Engineer: The target is an HTH gntR-type domain-containing protein, with this sequence: MTNPPAAAAVAASEASPAKMVKDASLPMYKQLCDQLIREIATRKLPPGHRLPGEHGMCELYGVSRTVVRQALGQLEHDGVIERVKGKGTFVAPRKVSESLVHTLRGLYADVEARGGSVYSDVRRQELVPADEAVAEALRVPPGEQVVVLERLRYVEDSPWSLTTTYLPGDMADIVLGADFRNQSLYALLASNGIRAHHGIRSVEATVATKSQAEALRIVKGAPLMQLRSIVYDAADHPLEFFVAHHRGDQSRFEVVIDATSEASGTAGFHRVTTG

The starting minibinder is: DEDSDEAIELYLAYLIAILSLLEEYIEKNGSGDGITIDVFVERNPDGTVSIEVDVSSDDDDEEYKEEIKELIQELFLMSPDDALWYVRQLIKSN

Structure prediction before any mutation:
């Protein structure tokens, strides 16, 4: 099912909602909340979608400003909407665990601080003939030699992700001689004047194959986040095609509670919002 | 479809963590006061993701805002593990 074009989505946010269904047994603000929740769900309004402000809500639903303020306050409290000062009212971003974000933010620094290591086990680093999918992604003839770089990322003694990267064969001189145990592929390419500009990426849930489960030390069939990405330079030449699998279980993301929150000095980081 | 929701939540957590580290890098280099980064992520029906980044600043240094947008774009094109590691190295080197 495709969403309407951006212009149609703007018009839909402005015009479509049906008049409220009356139920004298419920407060008007609760009825408005329920109506808005239903519309977000039925119209498939994505996180980050702009909603009418208070004035627009009054006009659209035929209710008083007091009712609208109360409904929007409740929806914001419940995490259904977000009001951004000076910018408007939006469908709230997807809920993301603050503890998970904190863990990932500090993952490498905390490990290094206690004397641990973060590294990659380089499983493949060689030229291989491109299969049809790789050839299509890199825009090379099938069977043409391409670089494969397969890395299993470890945080201390625990595997975290498995990434298989294919690059055009003319990158072999740069890539095949490099040590990727502790080096970013992008940093290496950038230092050689090769810069990513745009790309196509998909995010999907998958389940671990036997091979993936063995590599990541999880059970076969365990959930994985799969990323597939084709990356291009500014001239629209493919630079890489990669498939990455990240563990989807939460056993490594439990957070030690730390009351020393950052009280100041933060430059203003905001939640991810989908548009 | 709870599995798809969990995958997108993990992906979003990585993006937010990367941005938080980038914010730390910006502050360390003395140019980050008043920078706000808004990121909009949508998973499309075909499984691809659309990412929109808006950078705003209290001062109107358009060149600097563009540099930050470009860095974010590059970070989001990496695998999340590479991006986290890359920004960590930037912080350490400065």
């Amino acid at each position: 099912m495709t969403n309407p074009p951006a212009a149609a989505a703007v018009a839909a946010s402005e015009a479509s909602p049906a008049k409220m269904v009356k139920d004298a047994s419920l407060p008007m603000y609760k009825q408005l909340c329920d109506q808005l929740i239903r519309e977000i769900a039925t119209r498939k309004l994505p996180p980050g979608h702009r909603l009418p402000g208070e004035h627009g809500m009054c006009e659209l639903y035929g209710v008083s400003r007091t009712v609208v303020r109360q409904a929007l306050g409740q929806l914001e409290h419940d995490g259904v909407i977000e009001r951004v000062k000076g910018k408007g009212t939006f469908v709230a971003p997807r809920k993301v665990s603050e503890s998970l974000v904190h863990t990932l933010r500090g993952l490498y620094a905390d490990v290094e601080a206690r004397g641990g290591s973060v590294y990659s086990d380089v499983r493949r680093q060689e030229l291989v003939p491109a299969d049809e999918a790789v050839a299509e992604a890199l825009r090379v003839p099938p069977g043409e030699q391409v670089v494969v770089l397969e890395r299993l990322r470890y945080v201390e003694d625990s595997p975290w992700s498995l990434t298989t990267t294919y690059l055009p064969g003319d990158m072999a001189d740069i890539v095949l001689g490099a040590d990727f145990r502790n080096q970013s592929l992008y940093a290496l390419l950038a230092s050689n004047g090769i810069r990513a500009h745009h790309g196509i990426r998909s995010v999907e849930a998958t389940v671990a194959t036997k091979s993936q489960a063995e590599a990541l030390r999880i059970v076969k069939g365990a959930p994985l986040m799969q990323l597939r990405s084709i990356v291009y330079d500014a001239a629209d030449h493919p630079l890489e095609f990669f498939v990455a699998h990240h563990r989807g279980d939460q056993s490594r993301f439990e957070v030690v509670i730390d009351a020393t929150s950052e009280a100041s000095g933060t430059a203003g980081f905001h939640r991810v919002t989908t548009g | 479809d709870e599995d798809s929701d969990e995958a997108i939540e993990l992906y979003l957590a990585y993006l937010i963590a990367i941005l938080s580290l980038l914010e730390e890098y910006i502050e360390k280099n003395g140019s980050g006061d008043g920078i706000t980064i808004d990121v909009f992520v949508e998973r499309n029906p075909d499984g691809t993701v659309s990412i929109e980044v808006d950078v705003s600043s209290d001062d109107d240094d358009e060149e600097y805002k563009e540099e930050i947008k470009e860095l974010i774009q590059e970070l989001f094109l990496m695998s999340p593990d590479d991006a986290l590691w890359y920004v960590r190295q930037l912080i350490k080197s400065n």

Analyst: All structures and binding outcomes here are computed estimates, and none has been measured.

Engineer: What does Ser4→Asn do in the binder's first helix, where serine only grazes target Ala205?

Analyst: Predicted affinity rises, making this the incumbent. Asn4 hydrogen-bonds to the backbone of Ala205, probably because its amide reaches farther than serine's hydroxyl.

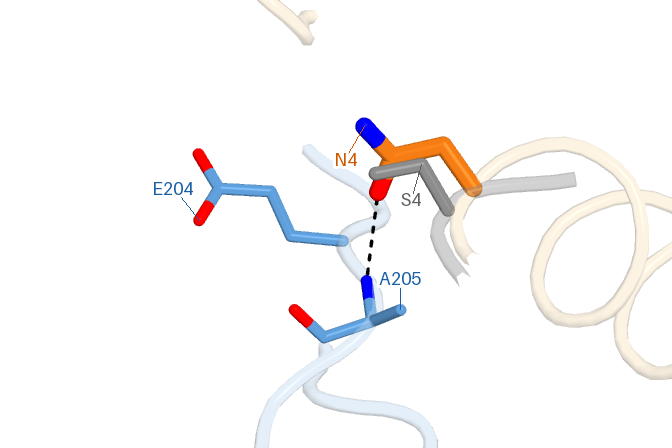
Ser4→Asn beside target Glu204 and Ala205, with the old side chain gray, the new one orange and target residues blue. Only one of the repeated predictions is pictured each time, with dashes for its possible hydrogen bonds; only those that persist from model to model count as bonds in the text.

Engineer: How about Tyr11→Met + Leu12→Val + Arg43→Val? Tyr11 hydrogen-bonds to target Arg201 and lies against it, Val203 and Leu227. Leu12 touches target Val96, and Arg43, on the first strand, bonds to Val203's backbone.

Analyst: This design is predicted to bind more weakly, so the incumbent stays. Met11 keeps Val203 and Leu227 but loses Arg201, Val12 keeps Val96 and adds target His270, and Val43 cannot make arginine's bond. Losing both hydrogen bonds may explain it, though no substitution is isolated.

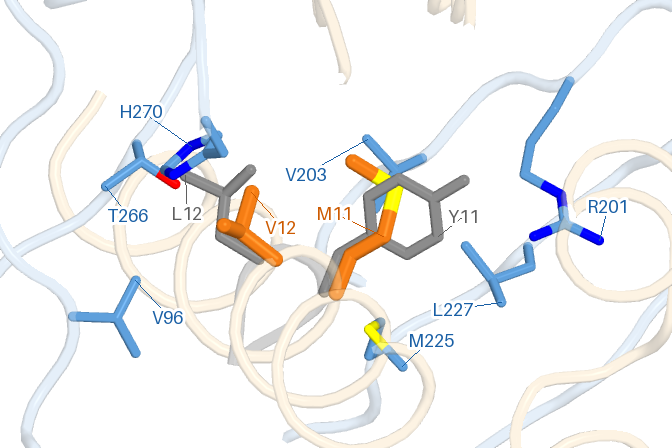
Tyr11→Met + Leu12→Val near target Val96, Arg201, Val203 and Leu227.

Engineer: And Leu10→Pro + Val41→Thr + Gly47→Val? Leu10 rests on target Met225, Val41 has no lasting contact, and Gly47, on the second strand, pairs backbones with target Val203.

Analyst: Predicted affinity falls, and the set is dropped. The binder shifts, losing the Val203 pairing and Asn4's bond, although Pro10 still touches Met225. Proline may distort the helix, or valine may crowd the strand pairing.

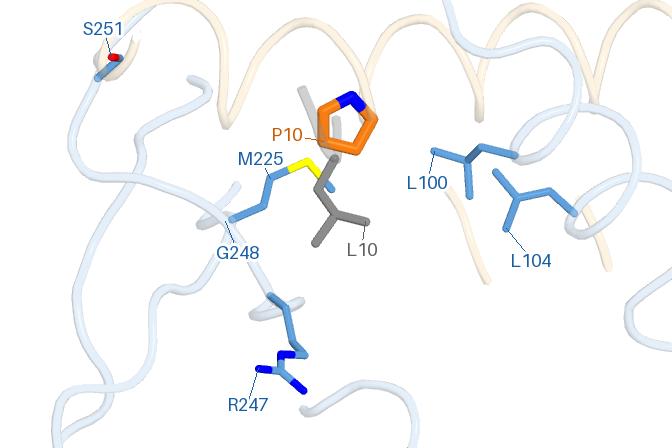
Leu10→Pro near target Leu100, Leu104 and Met225.

Engineer: Glu9, in the first helix, lies against target Arg94 and forms a salt bridge with it. What about Glu9→Asn?

Analyst: It is predicted to be tolerated, with no gain, so Glu9 stays. Asn9 still touches Arg94 without the charge pairing, suggesting that this bridge contributes little.

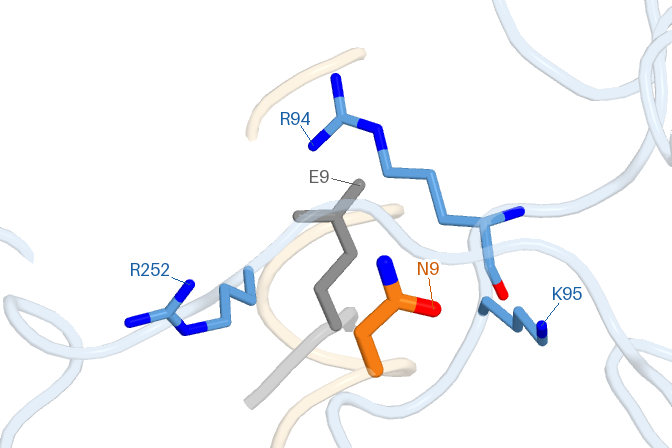
Glu9→Asn near target Arg94 and Lys95.

Engineer: What happens with Asp3→Ala + Ile8→Phe + Gly47→Asn? Asp3 brushes target Ala205, Ile8 sits against Val203, and Gly47 makes the backbone pairing with that valine.

Analyst: The combination is predicted to be advantageous and becomes the incumbent. Asn47 preserves the pairing while touching and hydrogen-bonding to target Glu204. Ala3 and Phe8 only skim the target. Asn47 is therefore a plausible contributor, but the credit belongs to the set.

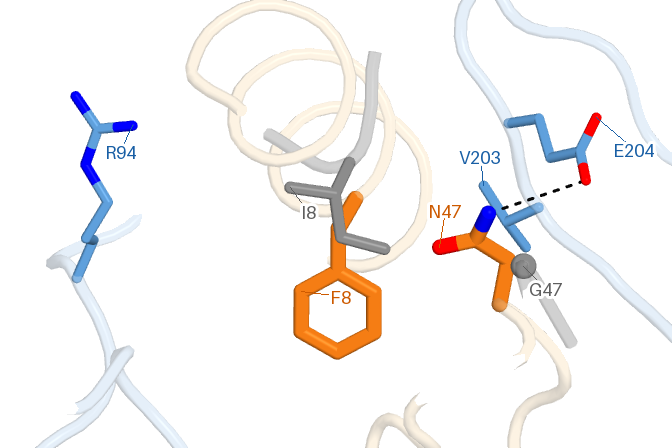
Gly47→Asn + Ile8→Phe near target Arg94, Val203 and Glu204.

Engineer: Take Glu24→Phe + Asn44→Val + Phe76→Trp. Glu24 forms a salt bridge with target Arg105, Asn44 has no regular partner, and Phe76, in the second helix, bonds to target Arg201 through its backbone.

Analyst: Together they are predicted to be harmful, and none is kept. Trp76 retains the backbone bond, while Phe24 and Val44 make no lasting contact. Binder Ser20 also stops packing against Arg105, so a looser hold on that arginine may be responsible.

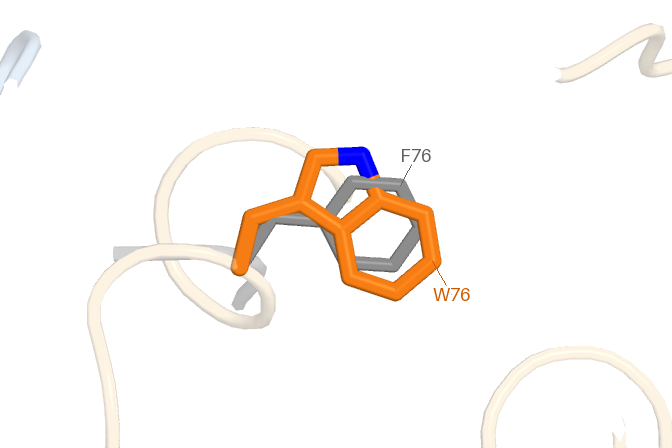
Phe76→Trp, with no target residue close enough to be drawn.

Engineer: Does reversing a charge with Glu23→Lys matter? In the incumbent, this first-helix residue has no stable target contact.

Analyst: Predicted affinity holds level, and Glu23 remains. Lys23 touches target Val272, while binder Glu74 loses target Tyr186. The contacts near the target's tail vary between designs, so they may count for little.

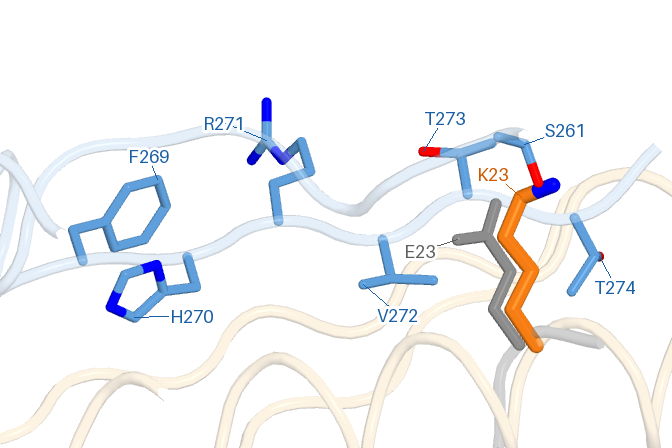
Glu23→Lys near target Phe269, Arg271 and Val272.

Engineer: What about Glu52→Asp, on the second strand, where glutamate forms a salt bridge with target Lys87?

Analyst: It is predicted to be harmless, without displacing the incumbent. The shorter aspartate no longer holds Lys87, so this bridge also looks dispensable.

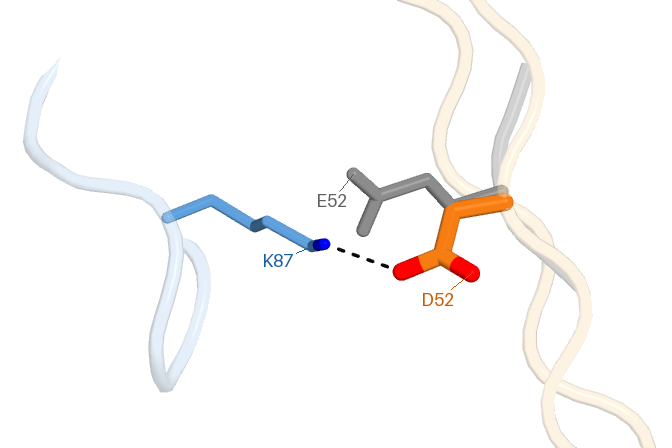
Glu52→Asp beside target Lys87.

Engineer: Consider Asn4→Tyr + Leu77→Glu + Met78→Glu. Asn4 bonds to target Ala205. Leu77, ending the second helix, nestles against target Ala196, His197, His198 and Val231, and Met78, in the following loop, lies on target Tyr186. Both bond to target Arg201 through their backbones.

Analyst: Predicted affinity falls sharply, and the design is discarded. No reliable bound arrangement emerges, so its contacts cannot be read. Burying charges in place of nonpolar side chains is a likely cost, though Tyr4 could share the blame.

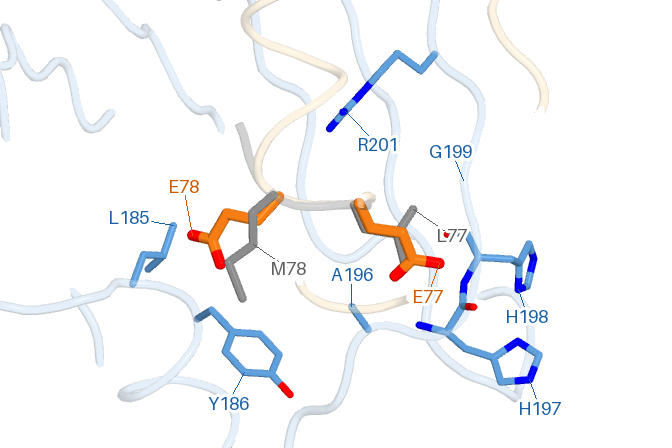
Leu77→Glu + Met78→Glu laid onto the earlier design's pose, near target Tyr186, Ala196, His197, His198 and Arg201.

Engineer: In the same loop, Ser79 touches target Phe242. How does Ser79→Asp fare?

Analyst: The design is predicted to bind about as tightly, so serine stays. Asp79 keeps Phe242 and hydrogen-bonds to target His246, but binder Pro80 loses its contact with that histidine. Gain and loss may cancel.

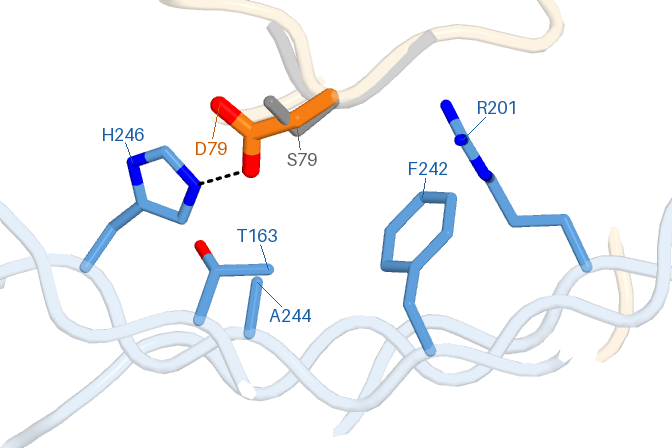
Ser79→Asp near target Arg201, Phe242 and His246.

Engineer: And Asp5→Glu, in the first helix, where aspartate now scarcely reaches target Arg94?

Analyst: Predicted affinity is essentially unchanged, as is the incumbent. The longer Glu5 forms a salt bridge with Arg94, but competition from water may leave such a pair worth little.

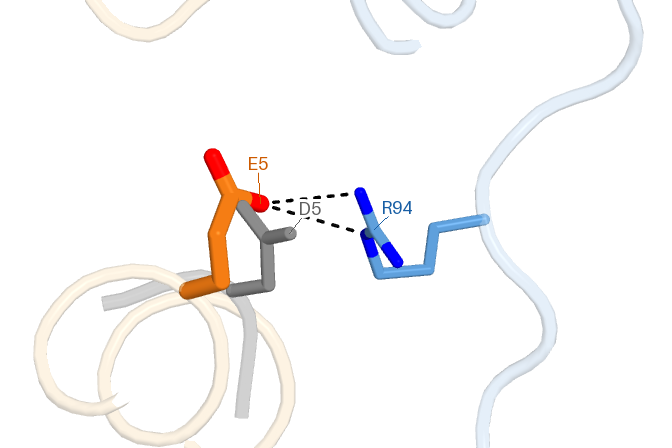
Asp5→Glu beside target Arg94.

Engineer: Neighboring Glu6 also just brushes target Arg94. What does Glu6→Ala do?

Analyst: The substitution is predicted to be neutral and is not adopted. Ala6 has no persistent contact, and there was probably little to lose.

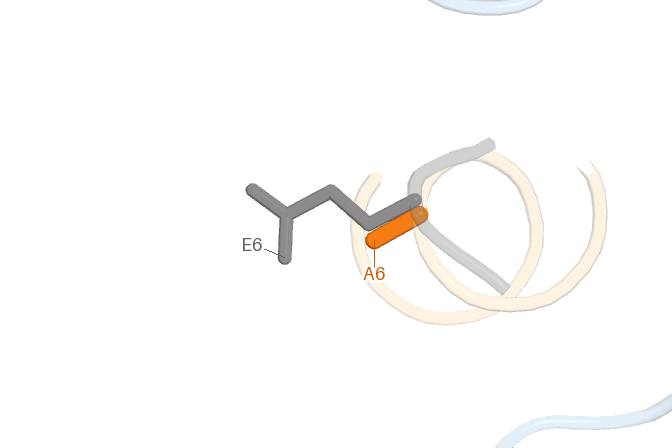
Glu6→Ala, with no target residue near enough to show.

Engineer: What about Ser20→Glu + Phe40→Arg + Trp85→Ala? Ser20 touches and hydrogen-bonds to target Arg105. Phe40, on the first strand, covers target Val84, Lys87 and Phe90, while Trp85, in the third helix, meets target Tyr108, Asn182, Gln183 and Ser184.

Analyst: The set is predicted to be tolerated, though the incumbent stands. The binder repositions: Arg40 loses phenylalanine's contacts, Ala85 keeps only Tyr108, and Glu20 forms salt bridges with target Arg105 and Arg271. Those bridges might offset the lost packing, or the aromatic rings may matter less than their contacts suggest.

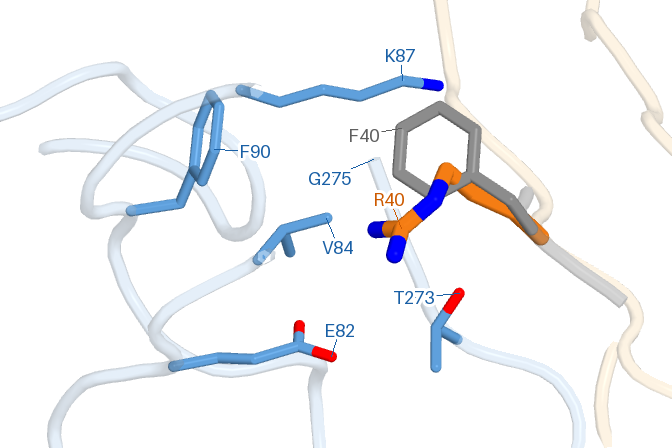
Phe40→Arg near target Val84, Lys87 and Phe90.

Engineer: And Ser20→Glu alone, replacing the serine that bonds to target Arg105?

Analyst: Predicted affinity stays about level, so Ser20 remains. Glu20 still lies against Arg105 and trades the hydrogen bond for a salt bridge. Either polar partner seems adequate, and glutamate alone shows no gain that would account for the previous result.

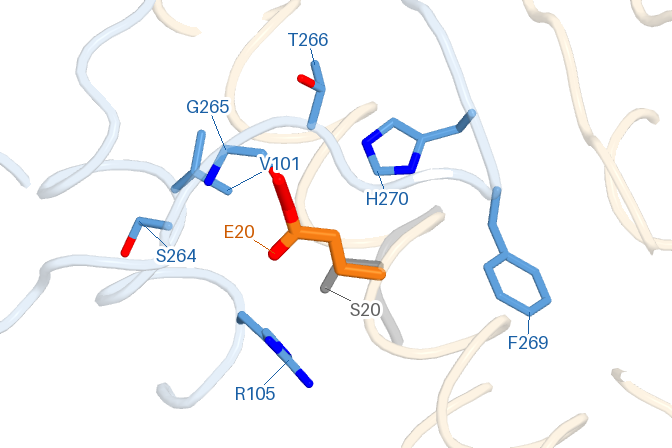
Ser20→Glu near target Val101, Arg105 and Phe269.

Engineer: Which design is best overall?

Analyst: The one carrying Asp3→Ala + Ser4→Asn + Ile8→Phe + Gly47→Asn, which has a confidently modelled interface and is predicted to bind more tightly than the start: DEANDEAFELYLAYLIAILSLLEEYIEKNGSGDGITIDVFVERNPDNTVSIEVDVSSDDDDEEYKEEIKELIQELFLMSPDDALWYVRQLIKSN

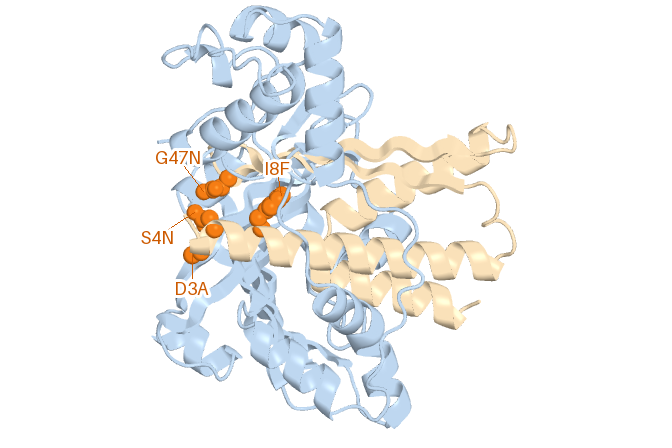
The whole final complex, with the target pale blue, the binder pale orange and side chains that differ from the start as orange spheres.

Engineer: So what does this target want from a binder?

Analyst: The predictions favor neutral hydrogen-bonding side chains along target residues 201 to 205. Binder Asn4 reaches Ala205 and helps on its own. Asn47 meets Glu204, while its backbone and Val49's pair with the target strand.

They also favor keeping nonpolar Leu77 and Met78 against target Val231 and Tyr186, binder Tyr11 against Arg201, Arg43 on the first strand, and an acid at binder position 24 for Arg105, although these were only changed in groups. Binder Tyr14, Pro80 and Asp82 also sit in the modelled interface, but were never varied.

Individual charge changes at binder positions 6, 9, 20, 23 and 79, or changes of acid length at 5 and 52, make little predicted difference. On the evidence of the combined substitutions, avoid proline within the first helix, valine at position 47 and, above all, acids at 77 and 78.